An antibody Fv against the effector subunit of alkene monooxygenase

The starting design is an antibody Fv that sits across two helices of the alkene monooxygenase effector subunit from Xanthobacter autotrophicus. All structures and binding effects here are computed and would need confirming by experiment.

Target: MSNATVDDMDENLVGPVIRAGDLADAVIDAVIADNPGKEVHVIERGDYVRIHTDRDCRLTRASIEQALGRSFVLAAIEAEMSSFKGRMSSSDSEMRWYYKS

Starting design: VH: QVQLVQSGAEVKKPGASVKVSCKASGYDDDQYLTHWVRQAPGQGLEWMGYIHWNTGHKKYHQNFKDRVTMTRDTSISTAYMELSRLRSDDTAVYYCARVPNPPWPPNTDHYWGQGTTVTVSS VL: DIVMSQSPSSLSASVGDRVTITCKSSQSLLLSSNGKNGVAWYQQKPGKSPKLLIYWSSTRASGVPDRFSGSGSGTDFTLTISSLQPEDFATYYCQQNMYPATFGQGTKLEIK

Numbering runs sequentially along each chain. Binder residues are marked VH or VL, and unmarked residues belong to the target.

On one helix, VH Tyr50 and VH His52 hydrogen-bond to Asp29, while their CDR-H2 neighbours cover Asp25, Ile28 and Ile32. CDR-L1 and CDR-L3 meet the other helix and the loop after it, from Arg61 to Ser71. Each design is built from and compared with the reference, the best design so far, initially this one.

For the VL N34Y variant, predicted affinity declines sharply. VL Asn34 only grazes Gln66, and the variant cannot be placed reliably on the target, so the contacts leave the loss unexplained.

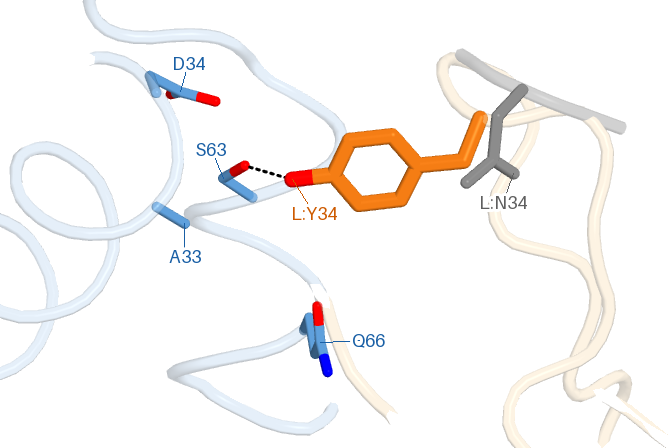
VL N34Y, with the old side chain (gray) overlaid on the new pose (side chain orange), near target Ala33, Asp34, Ser63 and Gln66 (blue). Dashes in these pictures mark polar contacts in a single prediction; the description keeps to bonds found in a majority of the models.

The binder bearing VH N54I + VL S32H is predicted to stick worse than the reference. VH Asn54 hardly reaches Ile32, but VL Ser32 hydrogen-bonds to Arg61, Glu65 and Ser71. Histidine may not fit that compact network, although no dependable pose emerges and neither substitution is tested alone.

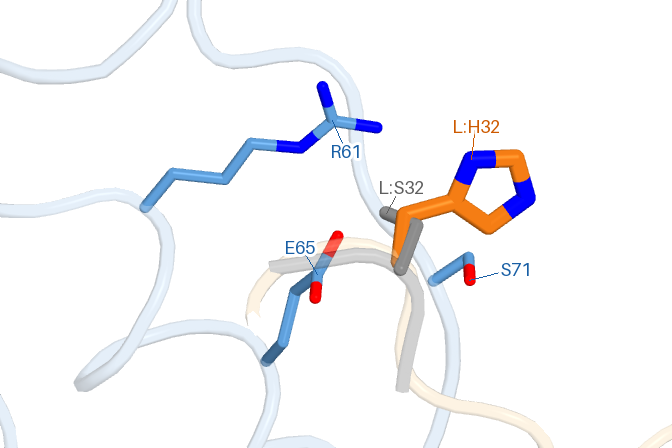
VL S32H near Arg61, Glu65 and Ser71.

Modelled binding with VH Q31N + VL S28Q holds. Both sites are peripheral: VH Asn31 still skims Ile32, and VL Gln28 gives up serine's faint contact with Gly69. Neither is kept.

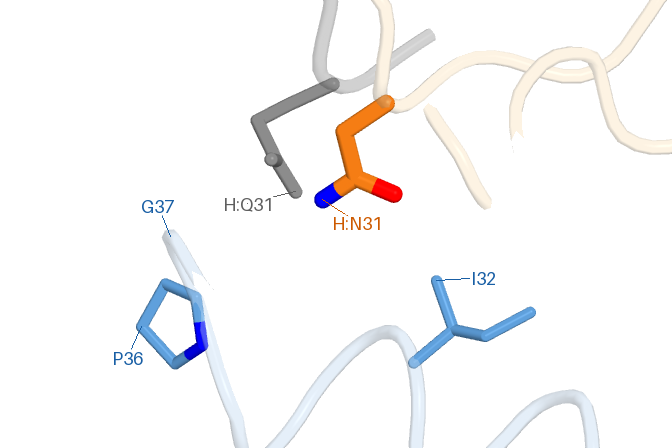
VH Q31N near Ile32, Pro36 and Gly37.

VH T55I appears inconsequential for predicted binding. Isoleucine rests on Ile32 as threonine does, so extra hydrophobicity seems to add little here.

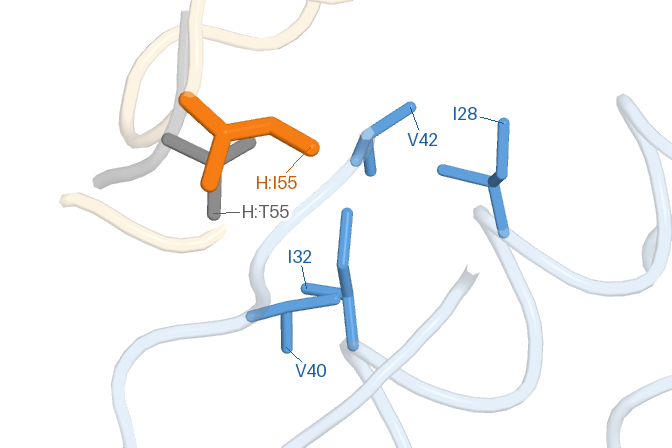
VH T55I near Ile28, Ile32, Val40 and Val42.

Carrying VL M98L + VL Y99K, the binder is expected to bind worse than the reference. VL Met98 lies against Gln66 and Gly69, and VL Tyr99 brushes Ala67 and its neighbours. Branching or a new charge may disturb this patch, but there is no trustworthy pose to inspect.

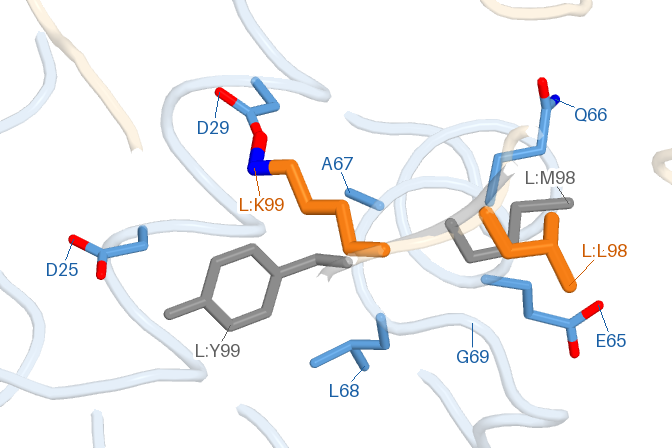
VL M98L + VL Y99K near Asp25, Asp29 and Glu65 through Gly69.

Once VL S33Y is introduced, the computed interaction stays about as strong. The ring keeps serine's packing against Arg61 and Ala62 and trades a side-chain hydrogen bond to Glu65 for one to Gln66, apparently an even exchange.

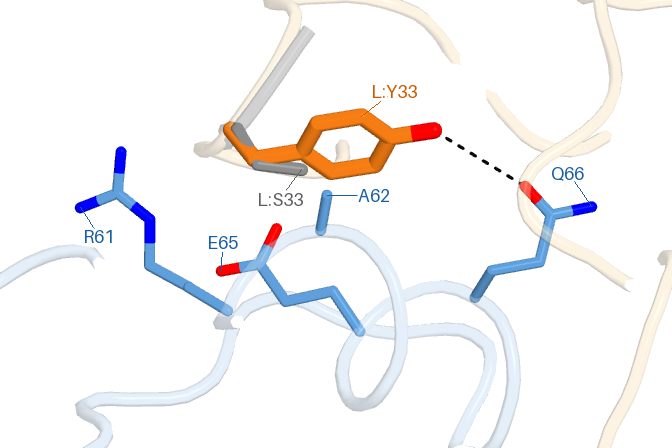
VL S33Y near Arg61, Ala62, Glu65 and Gln66.

For the VL S33I + VL M98Y variant, predicted affinity falls steeply, and no convincing pose remains. Isoleucine cannot make serine's side-chain hydrogen bond to Glu65, and tyrosine replaces the flexible methionine beside Gln66. This design cannot separate the two effects.

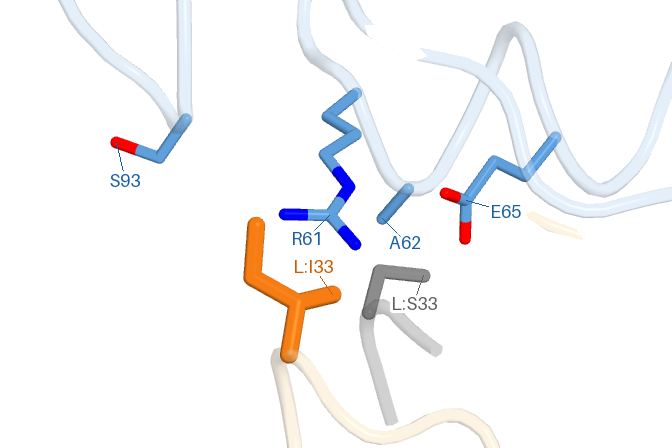
VL S33I near Arg61, Ala62, Glu65 and Ser93.

The binder bearing VH V99L is predicted to stick about as well as the reference. Neither side chain engages the target steadily, and the starting design remains the reference.

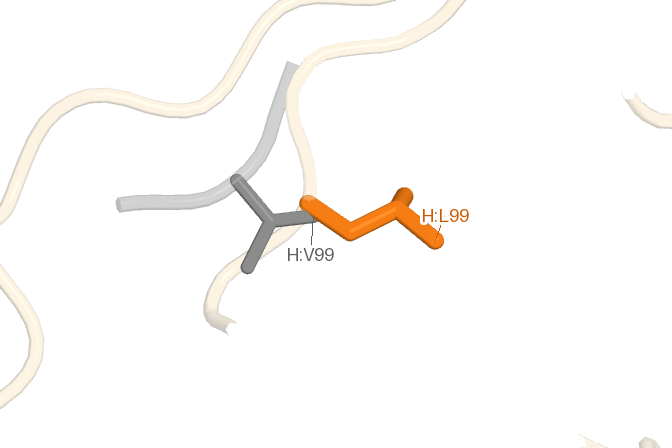
VH V99L, with no target residue close enough to draw.

Computed binding with VL M98H improves slightly. Histidine stays against Gln66 and contacts Ala67 in place of Gly69, perhaps fitting the helix end a little better. This design becomes the reference.

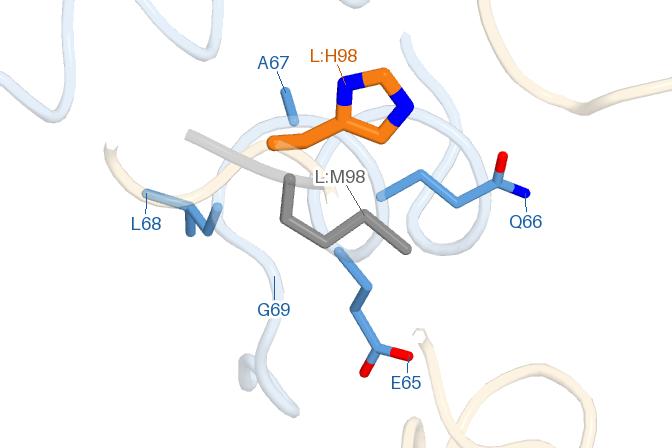
VL M98H near Glu65 through Gly69.

VH P103F + VL H98M appears beneficial to predicted binding. In CDR-H3, VH Pro103 only grazes the target, whereas phenylalanine presses against Asp29 and Ala33 on one helix and Ser63, Gln66 and Ala67 on the other. The restored VL Met98 again meets Gln66 and Gly69.

The Fv also shifts: VH Lys59 forms a salt bridge with Asp29, VH Pro102 settles against Asp29 and Ile32, and VH His52 releases Asp29. This design, the new reference, differs from the start only by VH P103F, so that substitution accounts for the gain over the start, probably by bridging the helices with a nonpolar ring.

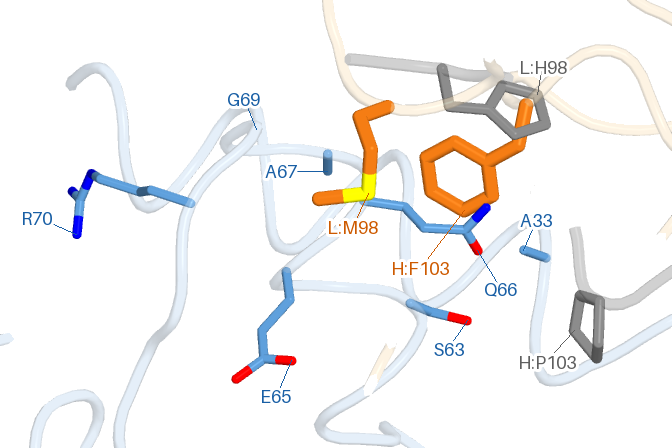
VH P103F + VL H98M, old binder overlaid on the new pose, near Ala33, Ser63, Gln66, Ala67 and Gly69.

Carrying VH N54Q + VL N34Y, the binder probably binds worse than the reference in the prediction. The longer glutamine turns a faint contact with Glu39 into a hydrogen bond, and tyrosine leans on Ala62 as asparagine does. VL Ser33, however, loses its hydrogen bond to Glu65 while gaining one to Arg61, possibly a poor trade.

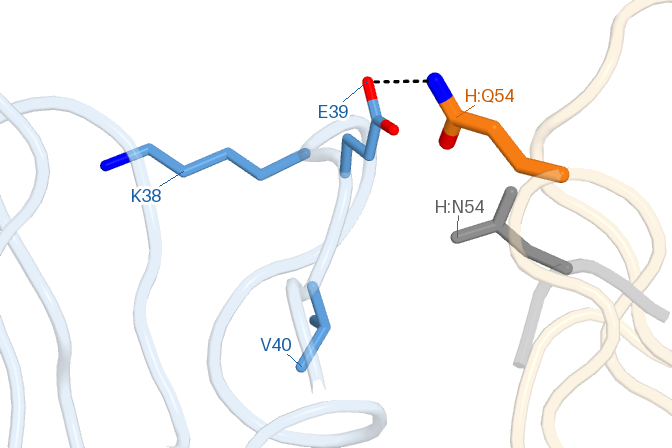
VH N54Q near Lys38, Glu39 and Val40.

Once VL M98Q + VL Y99Q is introduced, modelled binding strength is essentially unaltered. VL Gln98 moves toward the loop and hydrogen-bonds to the Gly69 backbone, while VL Gln99 loses tyrosine's backbone bond to Gln66. As the pose shifts, Asp29 exchanges VH Lys59 for VH His52. Gains and losses seem to cancel, and the reference stands.

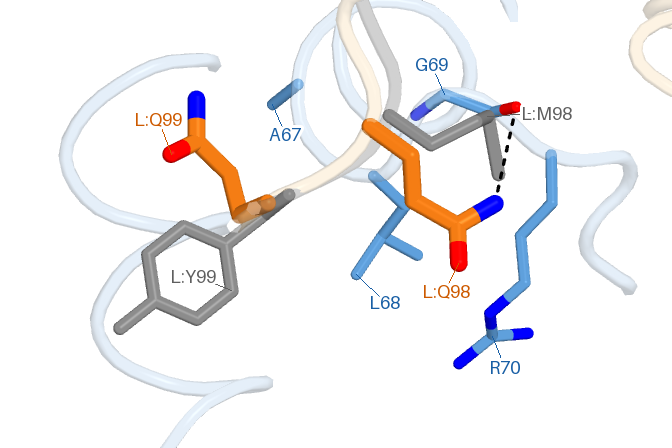
VL M98Q + VL Y99Q, old binder overlaid on the new pose, near Ala67 through Arg70.

For the VL N34Y + VL G38L variant, predicted affinity improves slightly. Tyrosine keeps the Ala62 contact, and leucine reaches Gln66 where glycine offers no side chain. VL Asn97 gains a backbone hydrogen bond to Gln66, and VH Asn54 bonds to Glu39. Leucine may help by filling empty space, particularly as earlier designs with this tyrosine fare poorly, but it is not tested alone. Both substitutions enter the reference.

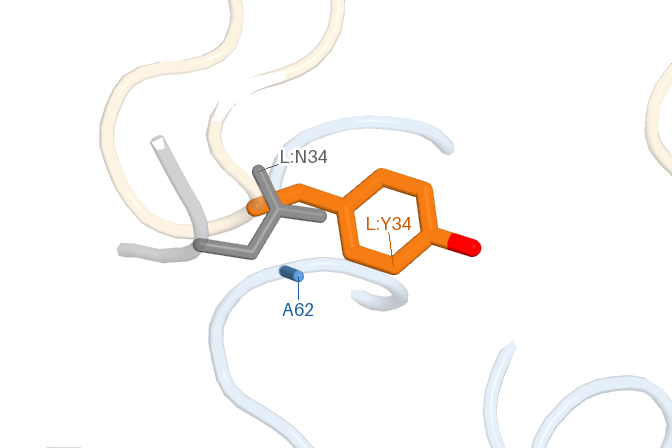
VL N34Y near Ala62.

The binder bearing VL Q27N + VL M98Y is expected to stick about as well as the reference, which stays in place. VL Asn27 loses a marginal contact with Gly69, while VL Tyr98 covers Gln66 as well as Gly69. Tolerance of this tyrosine casts suspicion on VL S33I in the earlier pairing, though the background differs.

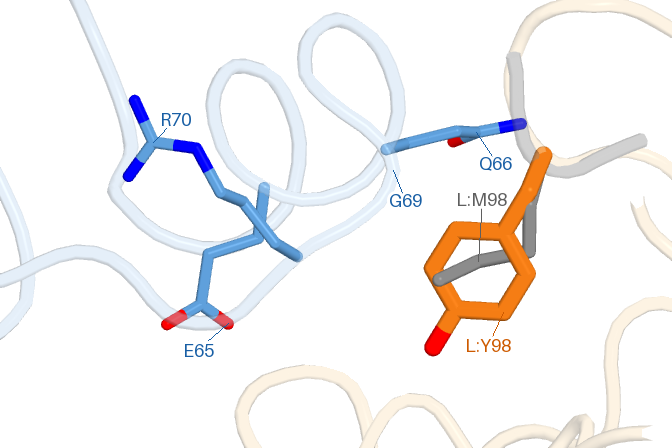
VL M98Y near Glu65, Gln66, Gly69 and Arg70.

Predicted binding with VL L31V + VL Y99L worsens slightly. VL Leu31 spans Ala62, Glu65 and Gln66, but the shorter valine reaches only Ala62. VL Leu99 preserves the backbone bond to Gln66 and the Ala67 contact, so reduced CDR-L1 packing is a plausible, unproven cause.

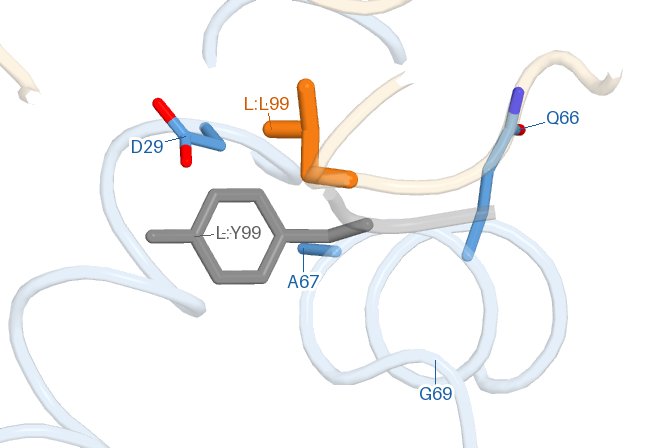
VL Y99L near Asp29, Gln66, Ala67 and Gly69.

VH F103Y appears detrimental to computed binding. The ring keeps most of its packing and adds hydrogen bonds to the backbones of Ala30 and Ser63, but VH His52 leaves Ile32 and VH Asn101 leaves Ala33. Burying a hydroxyl between the helices may cost more than its bonds repay.

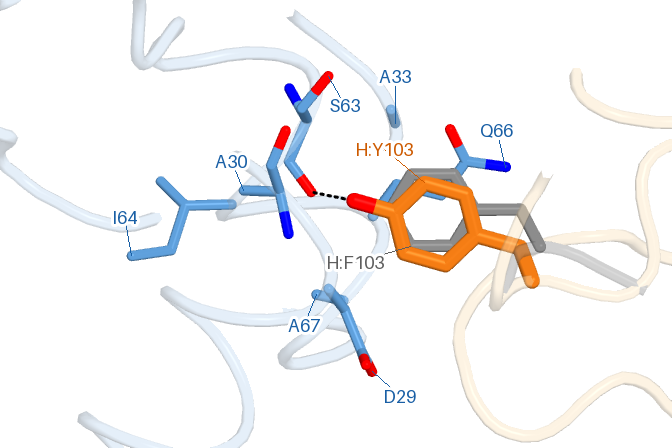
VH F103Y near Asp29, Ala30, Ala33, Ser63, Gln66 and Ala67.

Carrying VH H57W + VH F103K, the binder is predicted to bind far worse than the reference. Tryptophan extends histidine's Ile28 contact to Asp25, Asp29 and Ile32. Lysine hydrogen-bonds to Ser63 and Gln66 but abandons Asp29, Ala33 and Ala67. Replacing the nonpolar bridge with a charge could explain the drop, although the tryptophan may contribute.

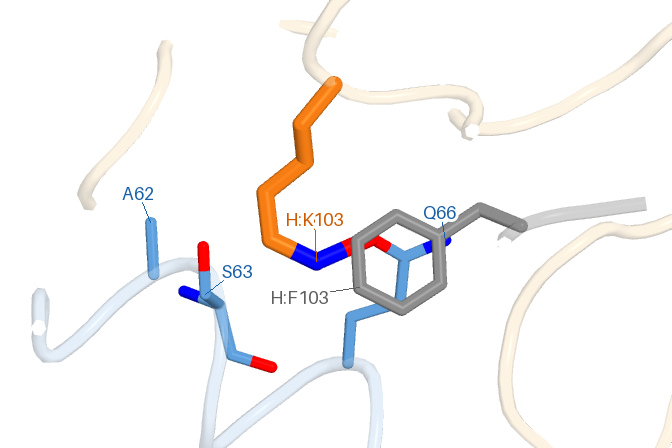
VH F103K, old binder overlaid on the new pose, near Ala62, Ser63 and Gln66.

The best design overall carries VH P103F + VL N34Y + VL G38L. It is predicted to bind far better than the start, with moderate confidence in its modelled interface.

Final design: VH: QVQLVQSGAEVKKPGASVKVSCKASGYDDDQYLTHWVRQAPGQGLEWMGYIHWNTGHKKYHQNFKDRVTMTRDTSISTAYMELSRLRSDDTAVYYCARVPNPFWPPNTDHYWGQGTTVTVSS VL: DIVMSQSPSSLSASVGDRVTITCKSSQSLLLSSYGKNLVAWYQQKPGKSPKLLIYWSSTRASGVPDRFSGSGSGTDFTLTISSLQPEDFATYYCQQNMYPATFGQGTKLEIK

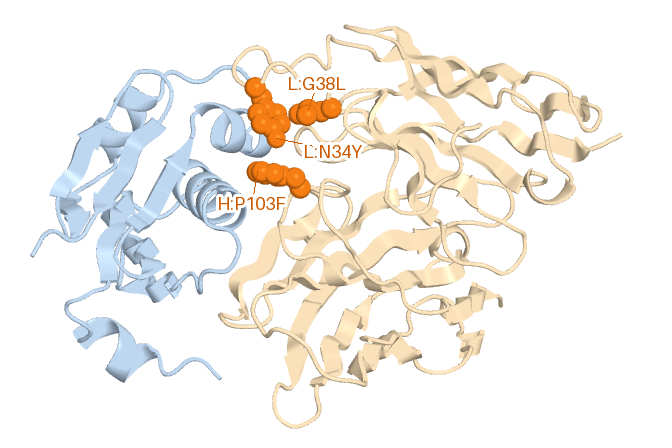
The final complex, with the target pale blue, the binder pale orange and the substituted side chains as orange spheres.

The predictions favor a binder that grips both helices, above all through a nonpolar aromatic ring at VH position 103, between Ala33 and Ala67. Around it, Asp29 takes a hydrogen bond from VH Tyr50 and a salt bridge from VH Lys59, while the rings of VH His52, VH His57 and VH Pro102 cover Ile28 and Ile32. On the other helix, the favored arrangement has leucine's reach at VL 31, a small polar residue at VL 32, a hydroxyl-bearing side chain at VL 33, and VL Tyr34 paired with VL Leu38. VL Asn97 and VL Tyr99 hold Gln66 through their backbones, and VL 98 accepts several side chains.

The predictions disfavor a hydroxyl, and probably a charge, at VH 103, and they suggest caution with VL Tyr34 alone, histidine at VL 32, isoleucine at VL 33 and the VL Leu98 and VL Lys99 pair. Between these helices, well-fitted nonpolar packing appears to be worth more than additional hydrogen bonds.